Changes to a minibinder against the Neisseriaceae cation uptake regulator

The starting design is a 64-residue minibinder with three helices, all of which reach its target, the cation uptake regulator from Neisseriaceae.

Target sequence: MKTNFKQKIIEQARREDLQVTALREQVLDIVLQQSGVIKAYNVLSQMQQQSEGVLAPPTAYRALDFWADQGVLHKVAAVNGYILCSHAQHECNDHCHDHEEAEAHHSAFILVCTECGAADEQTLSHEWAALRAGVAESGFALKEEHVVLTGICKKCQK

Starting design: SEIDEAERELFELAEKLNRKLAGADDEDAAARLSPEDMEEFDRIYQRLMSLIEAAEASSQSQSQ

This is the structural model for those sequences.
């Protein structure tokens, strides 16, 4: 039920007193139907096909950044794009609100292949907690909600 | 590659513009961008689209 998942995302943003404008909702519809790396210029192209007026060129990028700030997307500079967060789609049990550390359930490792550009999300919750704790021992408060690791995927290793 | 460079330039420019527009609504943000900002964004965007079209044309010529 993709509609139910979309509605939960919108309700969460509104509970945080954020505006879900028509443009932001349009982008949400587009990204929820995509897989793999999402490129803002493709999202802009789809928005313009659906619009009767001319969109300001950075409109898609602003809306994508909005949803990344909400944990719906991971913004991944290494691929100049975004990846839909699997936790935002699946972690929606009735108790999502009970986690007081919102960034904790959005945390992920992003594995990026330098050969083909494919990106894969790995939750690895225990490893993530260990990384955060280790960094904190040096007095550094990690603000990132994901960590990007570059390498070579199994397909490209052949 | 030229596509990777154009993608990066556009991605970074969008970040710069978003910082200028922090706190603005989407509708207000479009009105606050200067003509110069819009022109630079459009120039890089059009170059990127041209590079992608060229790469796709090359791929189609390699049919096997």
């Amino acid at each position: 039920m993709k509609t139910n998942f979309k509605q939960k995302i919108i309700e969460q943003a509104r509970r945080e007193d954020l505006q879900v404008t028509a443009l932001r909702e349009q982008v949400l519809d587009i990204v929820l139907q995509q897989s793999g790396v999402i490129k803002a210029y493709n999202v802009l192209s789809q928005m313009q096909q659906q619009s009767e007026g001319v969109l300001a060129p950075p409109t898609a990028y602003r809306a994508l950044d909005f949803w990344a700030d909400q944990g719906v997307l991971h913004k991944v500079a290494a691929v100049n794009g975004y990846i839909l967060c699997s936790h935002a789609q699946h972690e929606c049990n009735d108790h999502c609100h009970d986690h007081e550390e919102a960034e904790a359930h959005h945390s992920a490792f992003i594995l990026v292949c330098t050969e083909c550009g494919a990106a894969d999300e790995q939750t690895l919750s225990h490893e993530w907690a260990a990384l955060r704790a280790g960094v904190a021992e040096s007095g550094f408060a990690l603000k990132e909600e994901h960590v990007v690791l570059t390498g070579i995927c199994k397909k490209c290793q052949k | 590659s030229e596509i990777d460079e154009a993608e990066r330039e556009l991605f970074e420019l969008a970040e710069k513009l978003n910082r200028k527009l922090a706190g603005a609504d989407d509708e207000d943000a479009a009105a606050r961008l200067s003509p110069e900002d819009m022109e630079e964004f459009d120039r890089i965007y059009q170059r990127l689209m041209s590079l992608i079209e060229a790469a796709e044309a090359s791929s189609q010529s390699q049919s096997q």

On binder helix 1, E7 pairs with target K39, and F11 lies against target K75, A77 and N80 to Y82. Helix 3 covers target Y41, P57, P58 and Y61, while D26 on helix 2 forms salt bridges with target R24 and R62. All structures and binding outcomes here are computed, and none is measured. Each design is made from the template, the best design so far, and compared with it. Changes always refer to binder residues.

Design 1. The I3→V variant will presumably bind on par with the template. Neither side chain at this helix 1 position makes a lasting contact with the target, which probably explains why losing a methyl group matters little. The change is not kept.

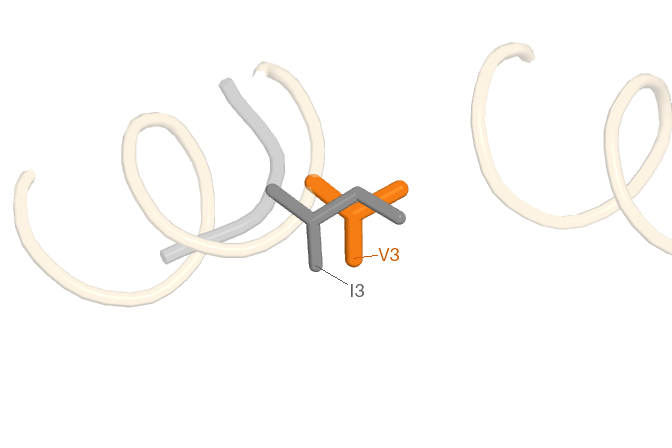
I3→V, with the old side chain gray and the new one orange; target residues, blue in other close-ups, are too distant to be drawn. These views use one predicted model apiece and draw its polar contacts as dashes; a bond that most other predictions lack is treated as absent in the text.

Design 2. If D25→S/D26→Y/I52→Y is applied, predicted binding goes down, and the template stays. The variant cannot be placed reliably, so its contacts are unknown. In the template, D25 only grazes the target, D26 pairs with target R24 and R62, and I52 rests on target Y41. Removing the negative charge beside two arginines is one plausible cause.

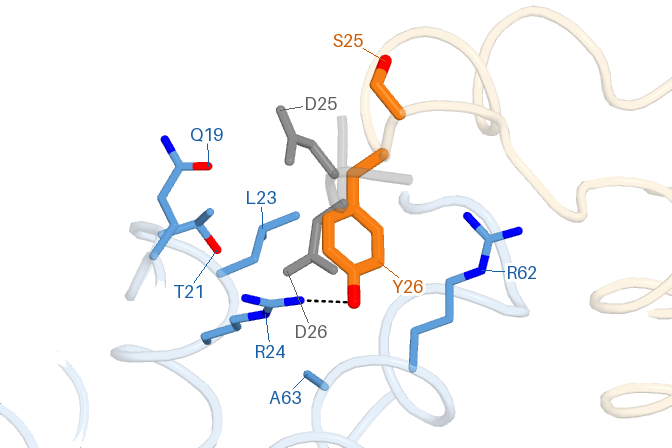
D25→S/D26→Y near target T21, R24 and R62.

Design 3. In the prediction, F11→E/L33→K renders the binder less sticky toward the target, and it is dropped. F11 covers the target strands around K75 and Y82, and loop residue L33 sits on target P58. Both become charged, which probably suits these packing sites poorly, although no dependable bound structure emerges to show it.

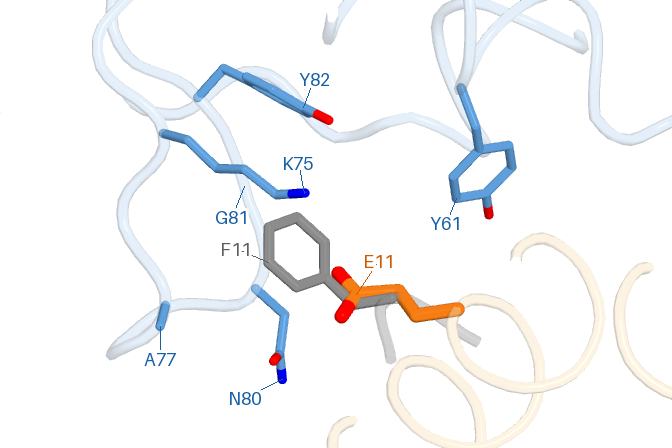
F11→E near target K75, A77, N80 and Y82.

Design 4. With A24→W, the modelled hold on the target is unchanged, as is the template. This loop residue hydrogen bonds to target R62 through the backbone, a bond that survives the much larger side chain. Binder D26 gains contact with target L23, to no evident benefit.

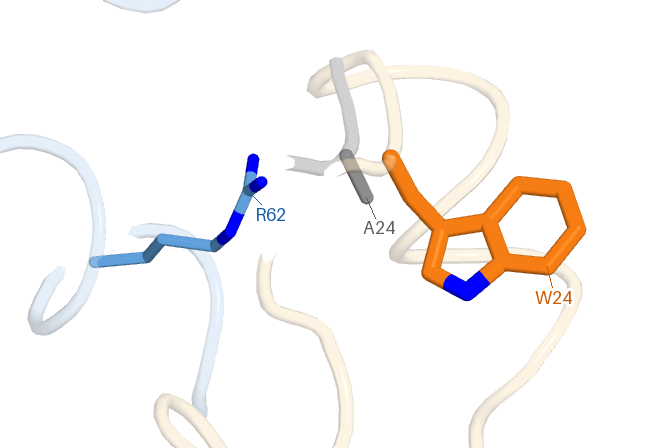
A24→W beside target R62.

Design 5. R8→Q/A24→W appears to have no effect on predicted binding and is not kept. On helix 1, Q8 only brushes target N80, as R8 does, so the charge there seems dispensable. Binder W24 again retains the backbone bond to target R62.

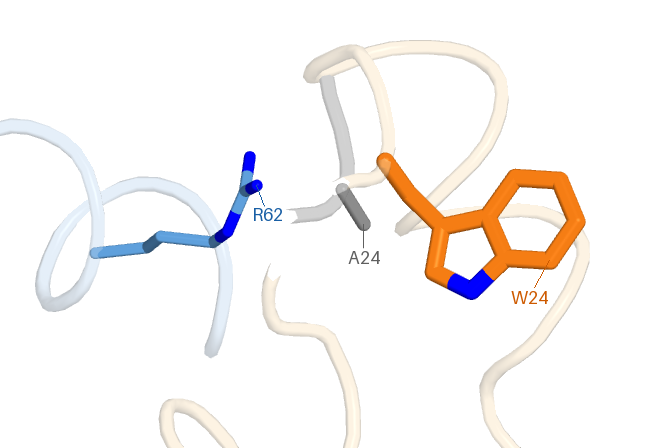
The A24→W change of this pair, with target R62.

Design 6. The E7→D/F11→W variant is expected to bind far more strongly than the template, and replaces it. The shorter D7 keeps the salt bridge to target K39 and still touches Y41, but gives up the hydrogen bond to that tyrosine and the contact with target N80. W11 meets the same strand residues as F11, and its larger ring may cover them more fully. Binder Y45 also gains hydrogen bonds to target Q48 and the S45 backbone, while binder E15 comes near the like-charged target D65. Neither change can be credited alone.

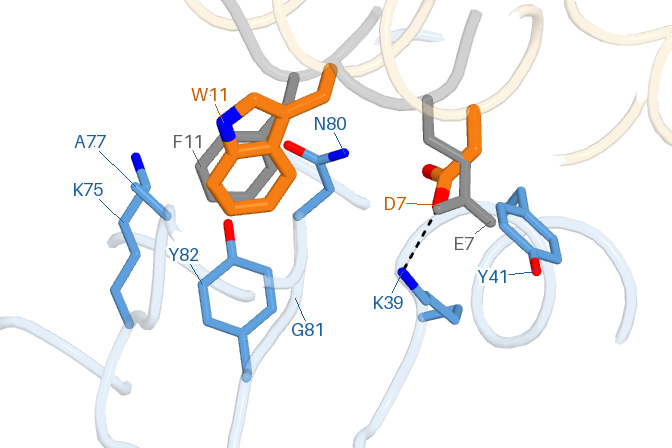
E7→D/F11→W with target K39, Y41, K75, N80 and Y82.

Design 7. If M38→V is applied, computed binding stays flat, and M38 is retained. This helix 3 methionine lies against target A56 and P57, whereas valine only skims P57. Binder D26 gains a hydrogen bond to target T21, so the lost packing may be either minor or offset.

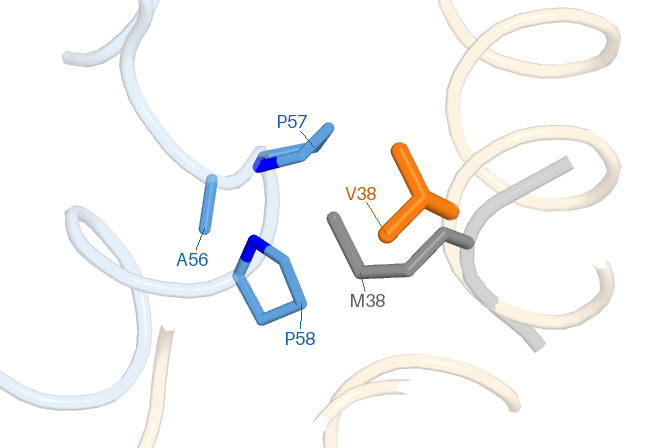
M38→V near target A56, P57 and P58.

Design 8. E39→R/F41→L is predicted to make the binder less sticky and is dropped. Position 39 has no stable target contact either way. Binder F41 spans target P57, P58 and Y61, but leucine reaches only P58, and binder Y45 loses its hydrogen bonds. Aromatic rings stack well on prolines, so losing the ring is the likelier cause.

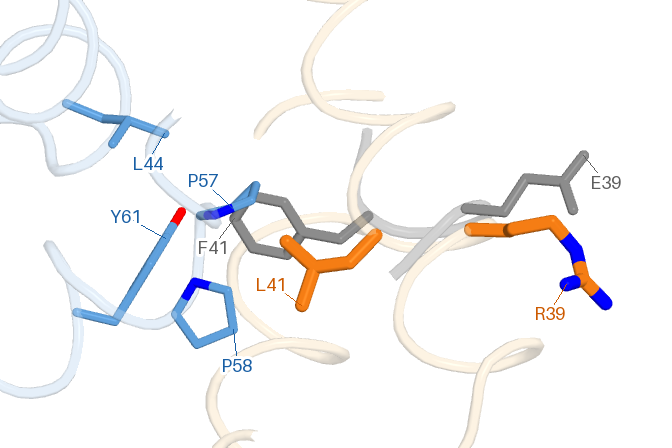
E39→R/F41→L with target L44, P57, P58 and Y61.

Design 9. With L33→Y, the predicted hold tightens, and this becomes the template. Leucine touches only target P58, whereas tyrosine extends from the loop across A56, P58 and T59, which probably explains the gain. Binder N18 also gains a hydrogen bond to the backbone of target P58, and binder D26 a salt bridge to target R24.

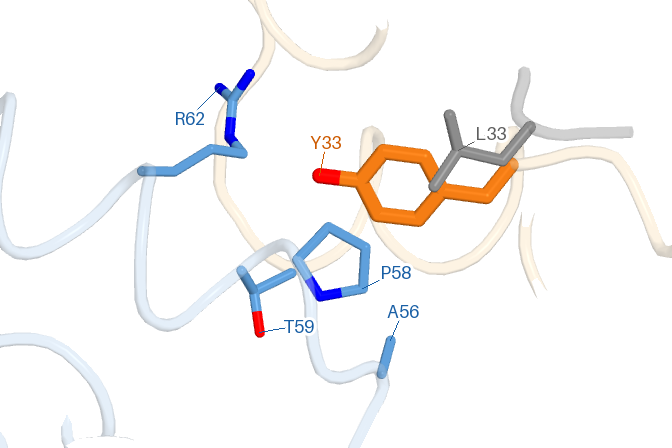
L33→Y beside target A56, P58 and T59.

Design 10. I3→V/Y33→L/F41→Q appears to impair predicted binding severely and is not kept. I3→V was neutral alone, while Y33→L undoes the previous gain, giving up target A56 and T59. The polar Q41 still meets target P57 and P58 but loses L44 and Y61. Removing both aromatic rings around target P58 probably accounts for the large drop.

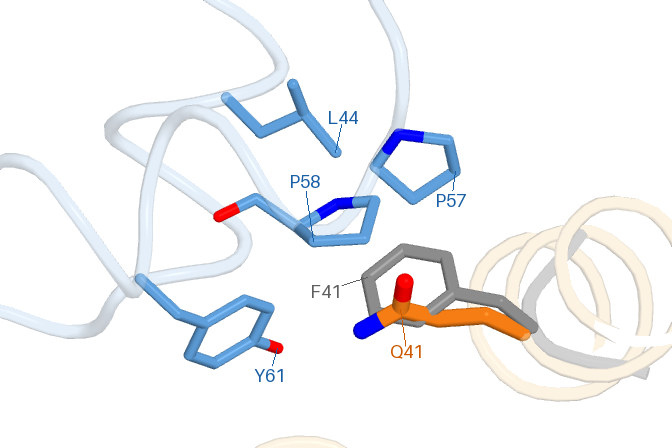
F41→Q with target L44, P57, P58 and Y61.

Design 11. The L10→M/N18→F/L48→V variant is predicted to bind far more weakly, so the template stands. M10 still touches target Y61, and V48 target Y41. F18 lies against target P58 and Y61 but cannot make asparagine's hydrogen bond to the P58 backbone. That loss may contribute, along with the broken salt bridge from binder D26 to target R24.

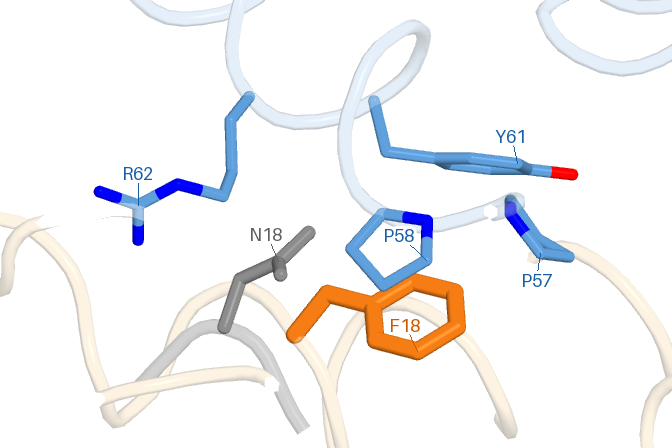
N18→F near target P58, Y61 and R62.

Design 12. If D25→G/L48→F/I52→T is applied, computed binding falls sharply, and the changes are dropped. Position 25 stays marginal. F48 still meets target Y41, but the smaller, polar T52 does not, and binder D7 and L10 lose their packing on target Y41 and Y61, respectively. The fit around these tyrosines seems disturbed, though glycine could also loosen the binder loop.

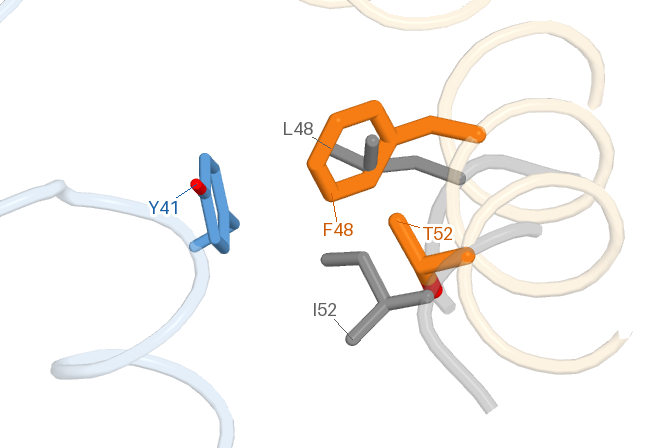
L48→F/I52→T beside target Y41.

Design 13. As modelled, L17→M/L21→F/A30→K leaves the binder no more or less sticky, and the template stays. M17 and K30 make fuller contact with target P58 and A56, respectively, and F21 keeps the backbone bond to target R62. Losses may cancel these gains, since binder D26 no longer pairs with target R24 and binder M38 leaves target P57.

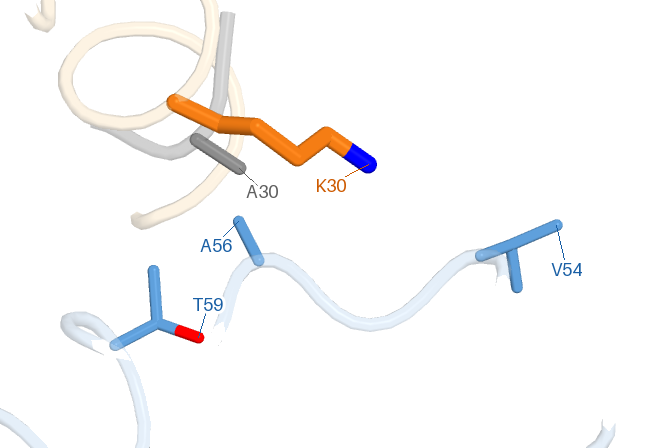
A30→K near target V54, A56 and T59.

Design 14. With A14→V/A22→E/A24→V, the computed hold tightens, and all three changes enter the template. In the loop, E22 has no lasting target contact and V24 keeps the backbone bond to target R62. On helix 1, V14 offers target Y61 more nonpolar surface than alanine does. This is a plausible source of the gain, though it is not tested alone.

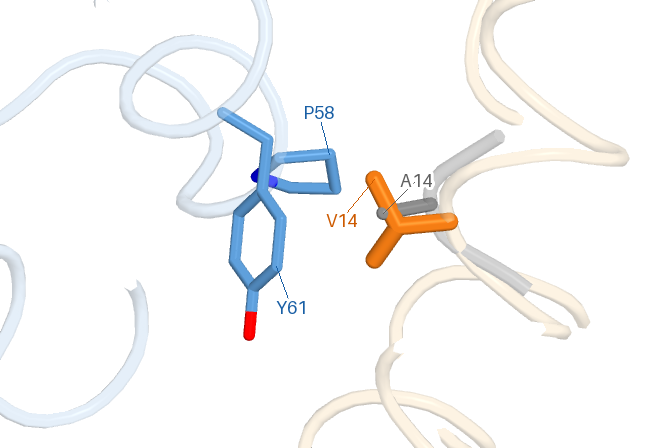
A14→V beside target P58 and Y61.

Design 15. D7→E/L48→F appears to impair modelled binding greatly and is discarded. E7 keeps the salt bridge to target K39 and adds contact with N80, and F48 still touches target Y41. However, binder L10 comes off target Y61 and binder I52 off target Y41. The larger side chains may displace their neighbours; design 12, which shares L48→F, also loses the L10 contact.

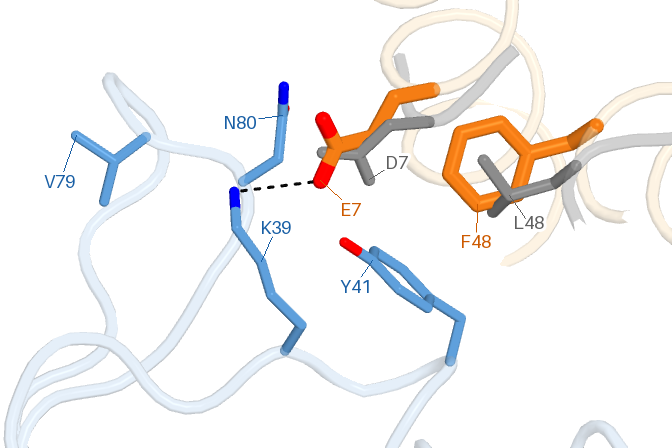
D7→E/L48→F with target K39, Y41 and N80.

Design 16. The V14→G/F41→M variant is expected to bind far more weakly and is not kept. Glycine hardly reaches target Y61 and tends to destabilize helices. M41 retains target P57, P58 and Y61 but loses L44, and binder N18 loses its bond to the target P58 backbone. Thinner packing around target Y61 is a likely cause.

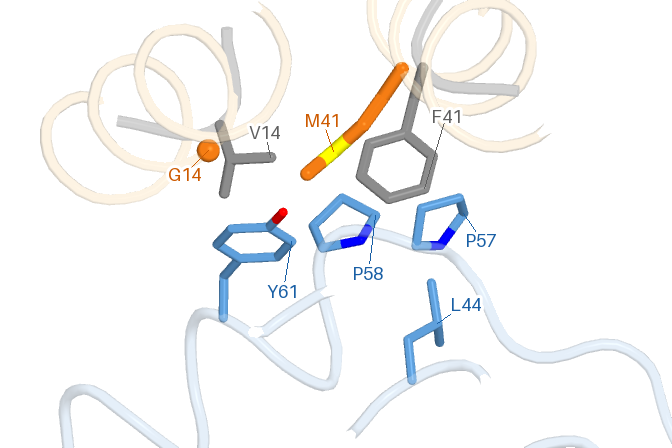
V14→G/F41→M with target L44, P57, P58 and Y61.

Design 17. If N18→W/Y45→I is applied, predicted binding drops steeply, and the template stays. W18 touches target R62 but lacks the hydrogen bond to the P58 backbone. On helix 3, I45 meets target P57 in place of Y41 and L44, and elsewhere binder L21 loses its backbone bond to target R62. Either change could be responsible.

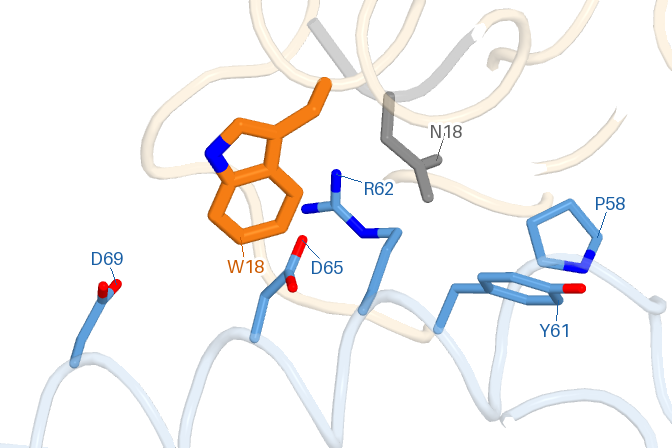
N18→W near target P58, Y61, R62 and D65.

The best design overall is design 14, which carries E7→D/F11→W/A14→V/A22→E/A24→V/L33→Y and is predicted to bind far better than the start.

Final design: SEIDEADRELWELVEKLNRKLEGVDDEDAAARYSPEDMEEFDRIYQRLMSLIEAAEASSQSQSQ

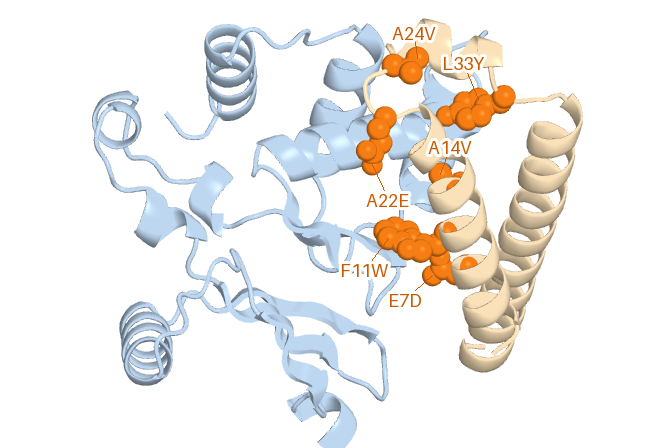
The final complex, with the target pale blue, the binder pale orange and the side chains that differ from the start as orange spheres.

The predictions favor a binder that surrounds target P58 and Y61 with aromatic and nonpolar side chains: tyrosine at binder position 33, phenylalanine at 41, valine at 14 and leucine at 10. Only the tyrosine's benefit is isolated by a single change. They also favor W11 on the target strands together with the short acid D7 beside target K39, and they retain binder Y45, L48 and I52 around target Y41. The other favored polar anchors are N18, bonded to the backbone of target P58, and D26, paired with target R24 and R62.

Binder positions 3, 8, 24 and 38 tolerate the changes tried. Judging from combined changes, the predictions argue against charges at 11 and 33, large aromatics at 18 and 48, glycine at 14, replacing I52, and losing the acid at 26 or the rings at 41 and 45.